Client: The target is 4a-hydroxytetrahydrobiopterin dehydratase from Candidatus Kaiserbacteria, possibly just one domain of it: MKKKLSKKELDNELRSLTHSWKFNTAHTSITLTFDHIGYIDALILVSKLVVYAEVHQQSPIITLNRDKIKISILALDKVGLTKEIFNFARLIDRLPLSTVTKRR

The starting minibinder has 89 residues: DDLTFQIRFERDKNGKGHIRLGGEDASDLKILARELIPIAEKLKLNPKYKKVVKEIKEFVEKNPPSAEVLAEAIVKLLKILAALTLKNQ

Where do they meet?

Consultant: The binder's first strand pairs with the target strand around Ile62 and Leu64, while its first and third helices lie against the target helix running from Tyr39 to Glu54. Structures and outcomes here all come from computational prediction, with nothing measured in an assay.

Client: Do p.Leu32Met and p.Leu86Asp together reduce the binder's affinity?

Consultant: Yes, predicted affinity falls, and the starting design remains the baseline. Both sit in binder helices: Leu32 grazes target Tyr39 and Leu43, and Leu86 packs against target Val51 and Tyr52. The mutant has no reliable pose. A charge on that nonpolar patch could be costly, but the two effects cannot be separated.

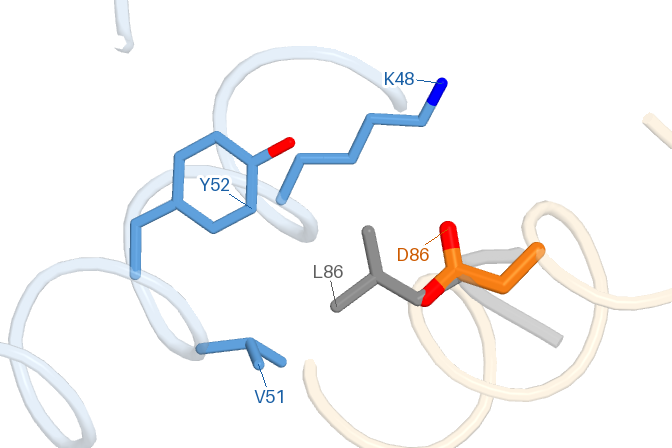
The p.Leu86Asp site near target Lys48, Val51 and Tyr52, with old side chains gray, new ones orange and target residues blue. In every panel, a dashed line is a polar contact in that particular model; the text follows the consensus of the predictions, so the two can differ.

Client: Is p.Ile7Val harmful or helpful?

Consultant: Harmful, by the prediction, so it is dropped. Valine keeps this strand residue's backbone hydrogen bonding with target Ile62 but loses its packing against Val46, presumably because it is a carbon shorter.

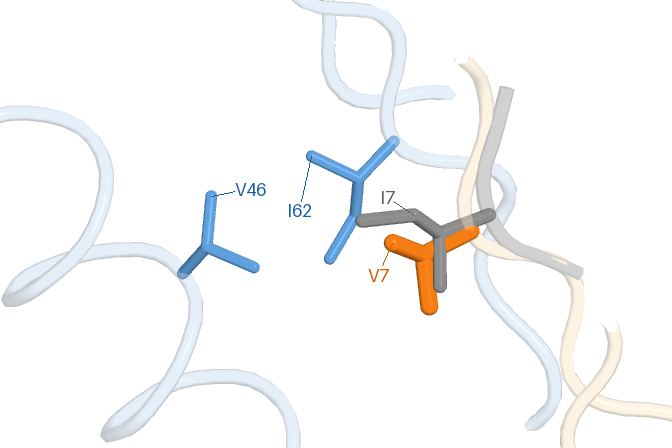
The p.Ile7Val site with target Val46 and Ile62.

Client: What would you expect p.Leu3Ile with p.Phe5Tyr to do to binding?

Consultant: Probably strengthen it greatly, and this design becomes the baseline. Binder loop residue 3 still only brushes the target, and strand residue 5 keeps its backbone bond to target Leu64. Elsewhere, binder Glu35 gains a hydrogen bond to target Tyr39 and a salt bridge to Arg66, and binder Leu78 meets target Ser47. Binder Ile7 loses target Val46, and binder Arg11 its salt bridge to target Glu54. The interface may settle differently, but neither mutation can be credited alone.

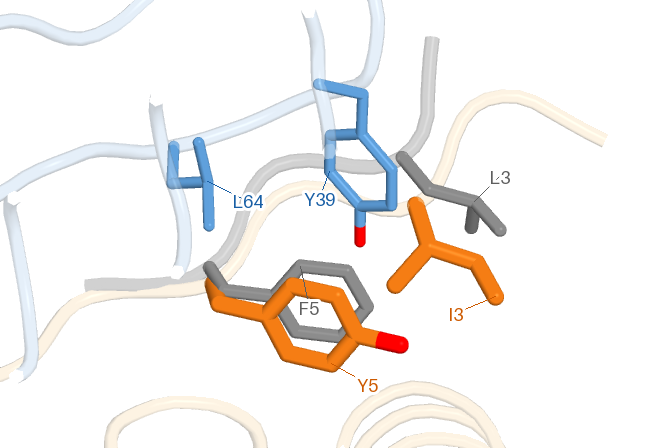
The p.Phe5Tyr and p.Leu3Ile sites with target Tyr39 and Leu64.

Client: How would p.Ile7Val change the interaction on this baseline?

Consultant: It would weaken it sharply in the model, so Ile7 stays. Here isoleucine packs against target Ile62, while valine keeps only the backbone bonding. Binder Leu78 and Lys79 also lose their contacts with the target helix, although Tyr5 gains packing and Arg11 regains its salt bridge. In both backgrounds, the longer side chain seems to fill space that valine cannot.

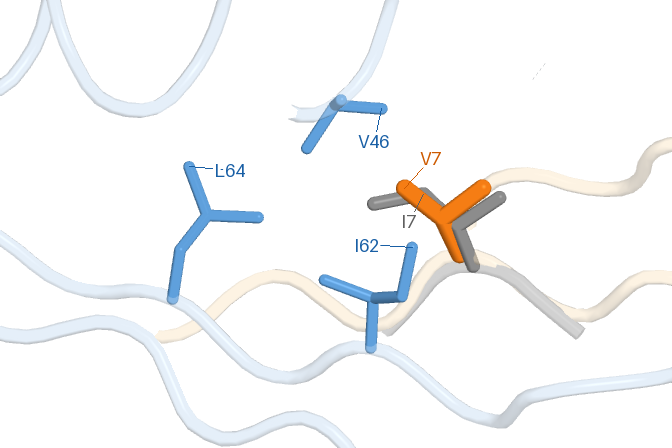
The p.Ile7Val site with target Val46, Ile62 and Leu64.

Client: Do p.Asp2Asn and p.Gly17Arg reduce affinity?

Consultant: No, predicted affinity rises, and both enter the baseline. Neither original residue has a steady target contact. Asn2, in a loop, now rests against target Asn65 and Arg66. Arg17, on the second strand, packs against target Gln57 and hydrogen bonds to Ser59 and the Gln58 backbone. Arginine's reach and multiple hydrogen bond donors plausibly suit that polar loop, though either mutation could contribute.

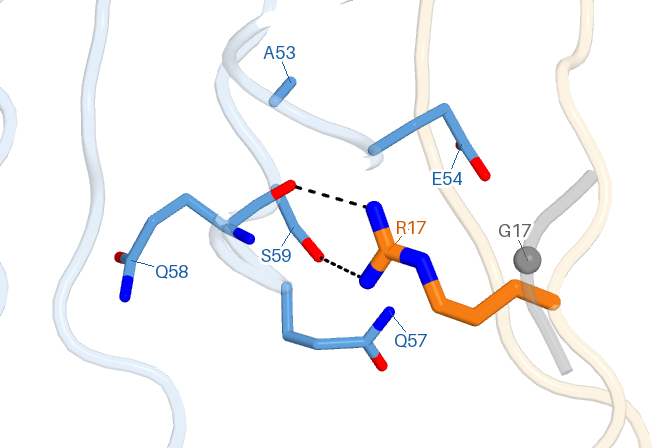
The p.Gly17Arg site with target Ala53, Glu54, Gln57, Gln58 and Ser59.

Client: Is combining p.Tyr5Val with p.Leu78Thr harmful or helpful?

Consultant: Very harmful, the prediction suggests, and neither is kept. In the baseline, Tyr5 pairs with target Leu64, and Leu78 on the third helix packs against target Ser47. The mutant cannot be placed with confidence, so its contacts are unknown. Shrinking both side chains may remove too much packing.

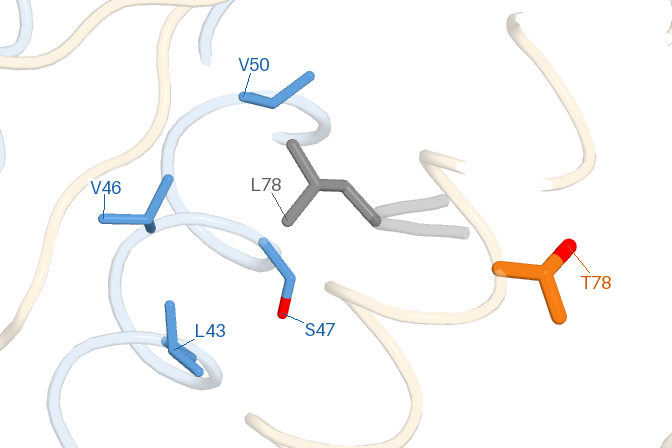
The p.Leu78Thr site with target Leu43, Val46, Ser47 and Val50, the variant laid onto the earlier design's pose.

Client: What do you expect from p.Phe9Val plus p.Lys79Leu?

Consultant: Probably much weaker binding, so the baseline stands. Phe9, on the first strand, spans target Val50, Ala53, Glu54, Ser59 and Pro60. Valine packs only against Ala53 and Pro60, though its backbone bonds to Ser59 and Pro60. Binder helix residue 79 just grazes target Val51 either way. Losing the broad ring is the likelier cause, but it is not isolated.

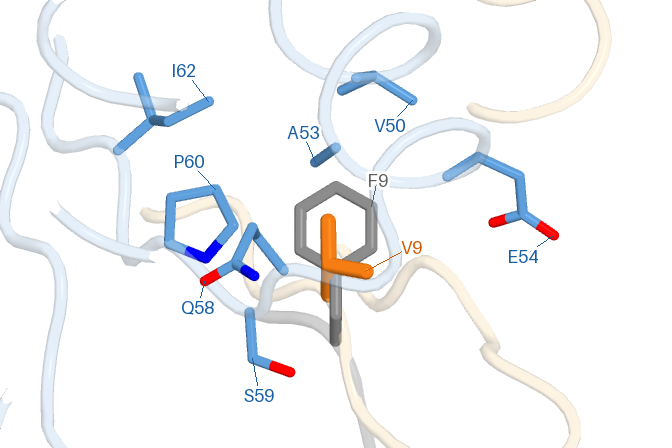
The p.Phe9Val site with target residues including Val50, Ala53, Glu54, Ser59 and Pro60.

Client: How would p.Leu36Ser change the interaction?

Consultant: It is predicted to weaken it greatly, and is discarded. Leu36, on the first helix, packs against target Leu43, whereas small, polar serine makes no lasting contact. The binder shifts, and its Glu35 loses target Tyr39. The leucine pair appears to help seat this helix.

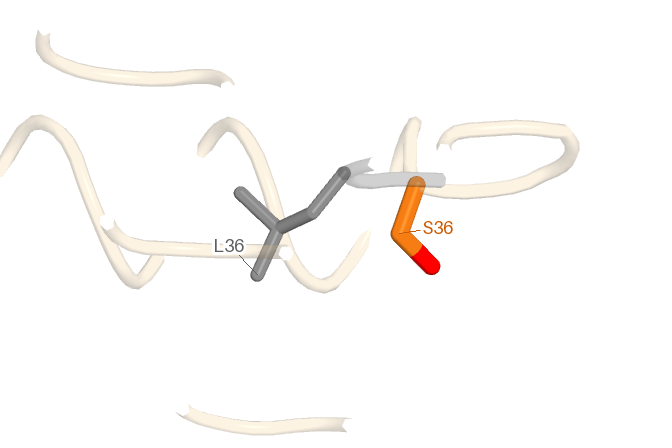
The p.Leu36Ser site, with the old binder laid onto the new pose and no target residue close enough to draw.

Client: Does p.Ile39Gly reduce affinity?

Consultant: Yes, computed affinity drops steeply, so Ile39 stays. It sits a helical turn beyond Leu36 and packs against target Ile40 and Leu43, which glycine cannot do. The pose moves and some contacts form elsewhere, but binder Glu35 and Leu36 lose their partners. This patch seems to need nonpolar bulk, and glycine may also loosen the helix.

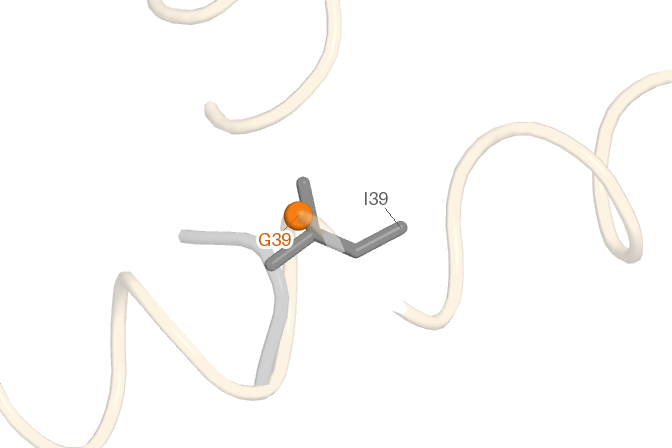
The p.Ile39Gly site, with the old binder laid onto the new pose and no target residue near enough to show.

Client: Is p.Arg11Glu with p.Leu78Phe harmful or helpful?

Consultant: Neither, apparently: predicted binding is about the same, and the baseline is unchanged. Binder strand residue 11 loses its hydrogen bond to target Gln57, while Phe78 adds target Val46 to the Ser47 contact. Both changes may be minor, or a loss and a gain may cancel.

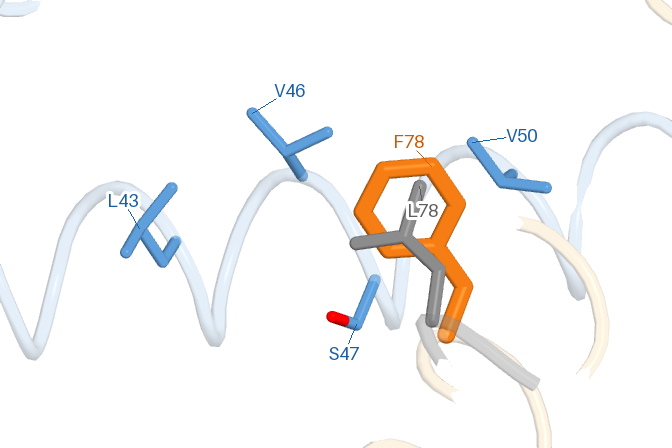
The p.Leu78Phe site with target Leu43, Val46, Ser47 and Val50.

Client: What would p.Tyr5Met and p.Leu86Ile do to binding strength?

Consultant: Probably weaken it a great deal, so neither is retained. Met5 keeps the backbone bond to target Leu64. Ile86 holds on to target Tyr52 but loses leucine's contact with Lys48. The missing ring at 5 or the earlier branching at 86 could matter, but the contacts hardly explain so large an effect.

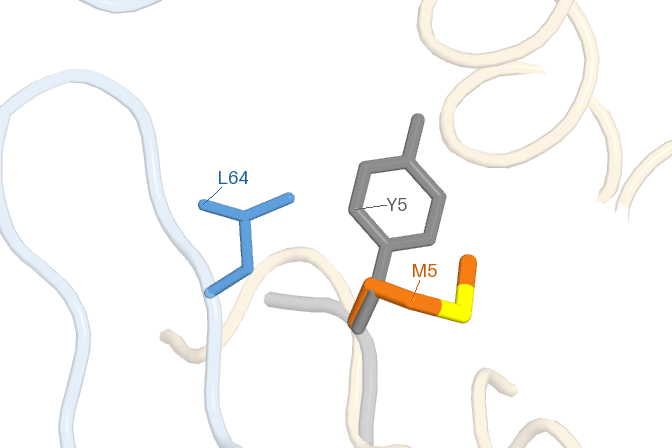
The p.Tyr5Met site with target Leu64.

Client: How would p.Ala82Gly change the interaction?

Consultant: It would strengthen it, as modelled, and it joins the baseline. Ala82, on the third helix, packs against target Ser47 and Val51. Glycine instead makes a backbone hydrogen bond to Ser47, and binder Gln89 gains one to target Lys48. Glycine usually destabilizes helices, but removing the methyl group here may let the two helices approach more closely.

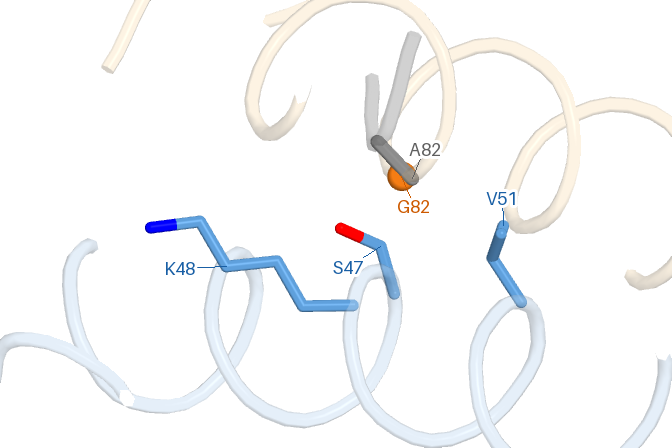
The p.Ala82Gly site with target Ser47, Lys48 and Val51.

Client: Does p.Leu86Phe reduce affinity?

Consultant: Yes, affinity seems to decrease in the prediction, so Leu86 remains. Phenylalanine keeps leucine's contacts with target Lys48, Val51 and Tyr52 and adds Leu95, but binder Gln89 loses its hydrogen bond to Lys48. The ring may crowd the end of the helix, so touching more of the target need not mean fitting better.

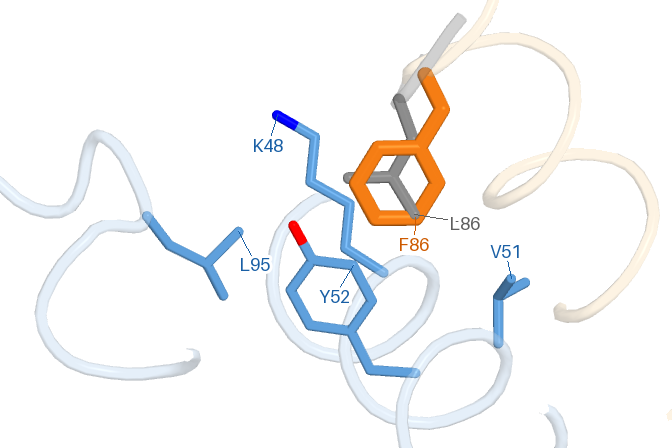
The p.Leu86Phe site with target Lys48, Val51, Tyr52 and Leu95.

Client: Is p.Asp1Arg with p.Ala83Met harmful or helpful?

Consultant: Neither, as far as the prediction shows, and they are not carried forward. The binder's first residue goes from no steady contact to brushing target Arg66. On the third helix, Met83 packs against target Val51, which alanine only skims. These contacts may be too peripheral to matter.

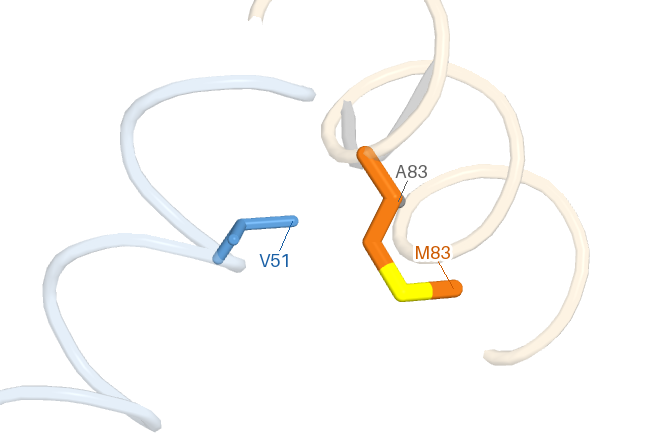
The p.Ala83Met site with target Val51.

Client: What do you expect p.Tyr5Asn to do?

Consultant: Probably weaken binding, so the baseline keeps Tyr5. In this baseline, tyrosine both packs against target Leu64 and bonds to its backbone. Asparagine keeps only the bond, and binder Glu35 loses its hydrogen bond to target Tyr39. The ring seems to offer something beyond strand pairing, consistent with the valine and methionine designs, although those carry second mutations.

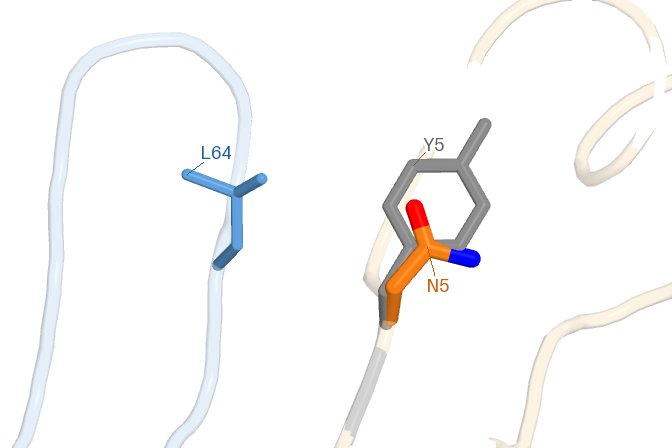
The p.Tyr5Asn site with target Leu64.

Client: How would p.Ile19Thr with p.Glu35Asp change the interaction?

Consultant: It likely wouldn't change it, so the baseline holds. On the second strand, Thr19 only grazes target Glu54, where isoleucine packs against it. On the first helix, Asp35 preserves glutamate's hydrogen bond and packing with target Tyr39. Binder Phe9 and Lys79 gain contacts with target Ser59 and Val50, respectively, perhaps offsetting any loss.

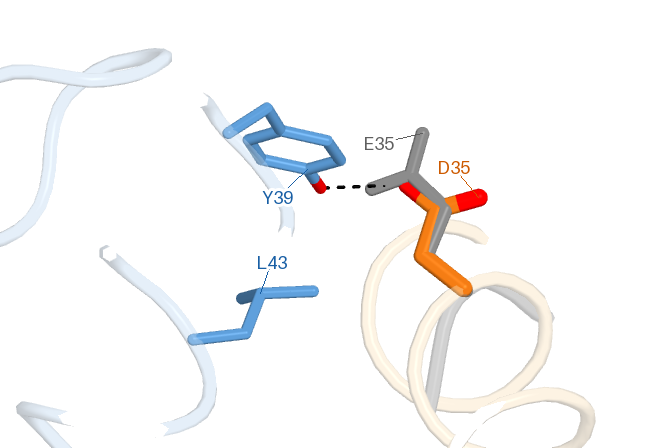
The p.Glu35Asp site with target Tyr39 and Leu43.

Client: Do p.His18Lys and p.Glu35Asp reduce affinity?

Consultant: No, predicted affinity seems steady, and neither is adopted. Binder strand residue 18 has no lasting target contact in either form, and Asp35 again engages target Tyr39. Either length of acidic side chain appears to serve.

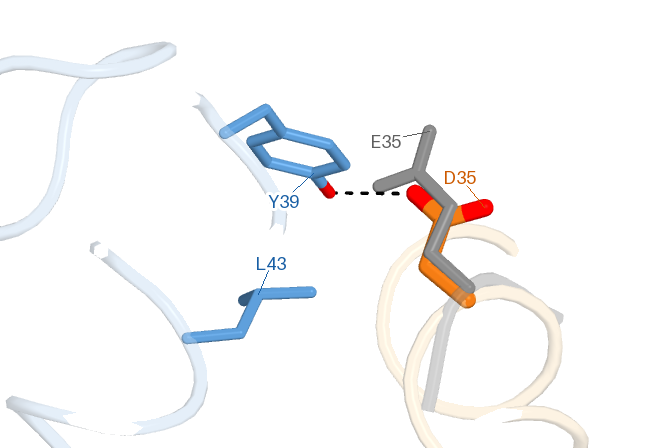
The p.Glu35Asp site beside target Tyr39 and Leu43.

Client: Which design is best overall?

Consultant: The one carrying p.Asp2Asn, p.Leu3Ile, p.Phe5Tyr, p.Gly17Arg and p.Ala82Gly. It has a confidently modelled interface and is predicted to bind far better than the start: DNITYQIRFERDKNGKRHIRLGGEDASDLKILARELIPIAEKLKLNPKYKKVVKEIKEFVEKNPPSAEVLAEAIVKLLKILGALTLKNQ

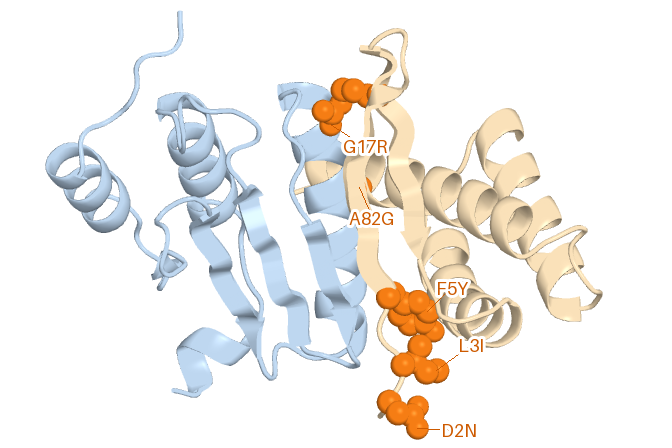
The whole final complex, with the target pale blue, the binder pale orange and side chains that differ from the start as orange spheres.

Client: So what does this target want from a binder?

Consultant: The predictions favor a strand paired with target Ile62 and Leu64 and carrying substantial side chains: tyrosine at binder position 5, isoleucine at 7 and probably an aromatic ring at 9. Arginine at 17, introduced alongside Asn2, appears to suit the target loop from Gln57 to Ser59, and forms a salt bridge with Glu54 in the final model.

On the binder's helices, they favor nonpolar Leu36 and Ile39 against target Leu43 and Ile40, with either acidic residue at 35 facing Tyr39. Glycine at 82 is preferred to alanine beside target Ser47, and leucine fares best among the residues tried at 86, against target Lys48, Val51 and Tyr52.

They argue against trimming binder positions 5, 7, 36 and 39 or enlarging 86, and, less certainly, against shrinking 9 or putting a charge at 86.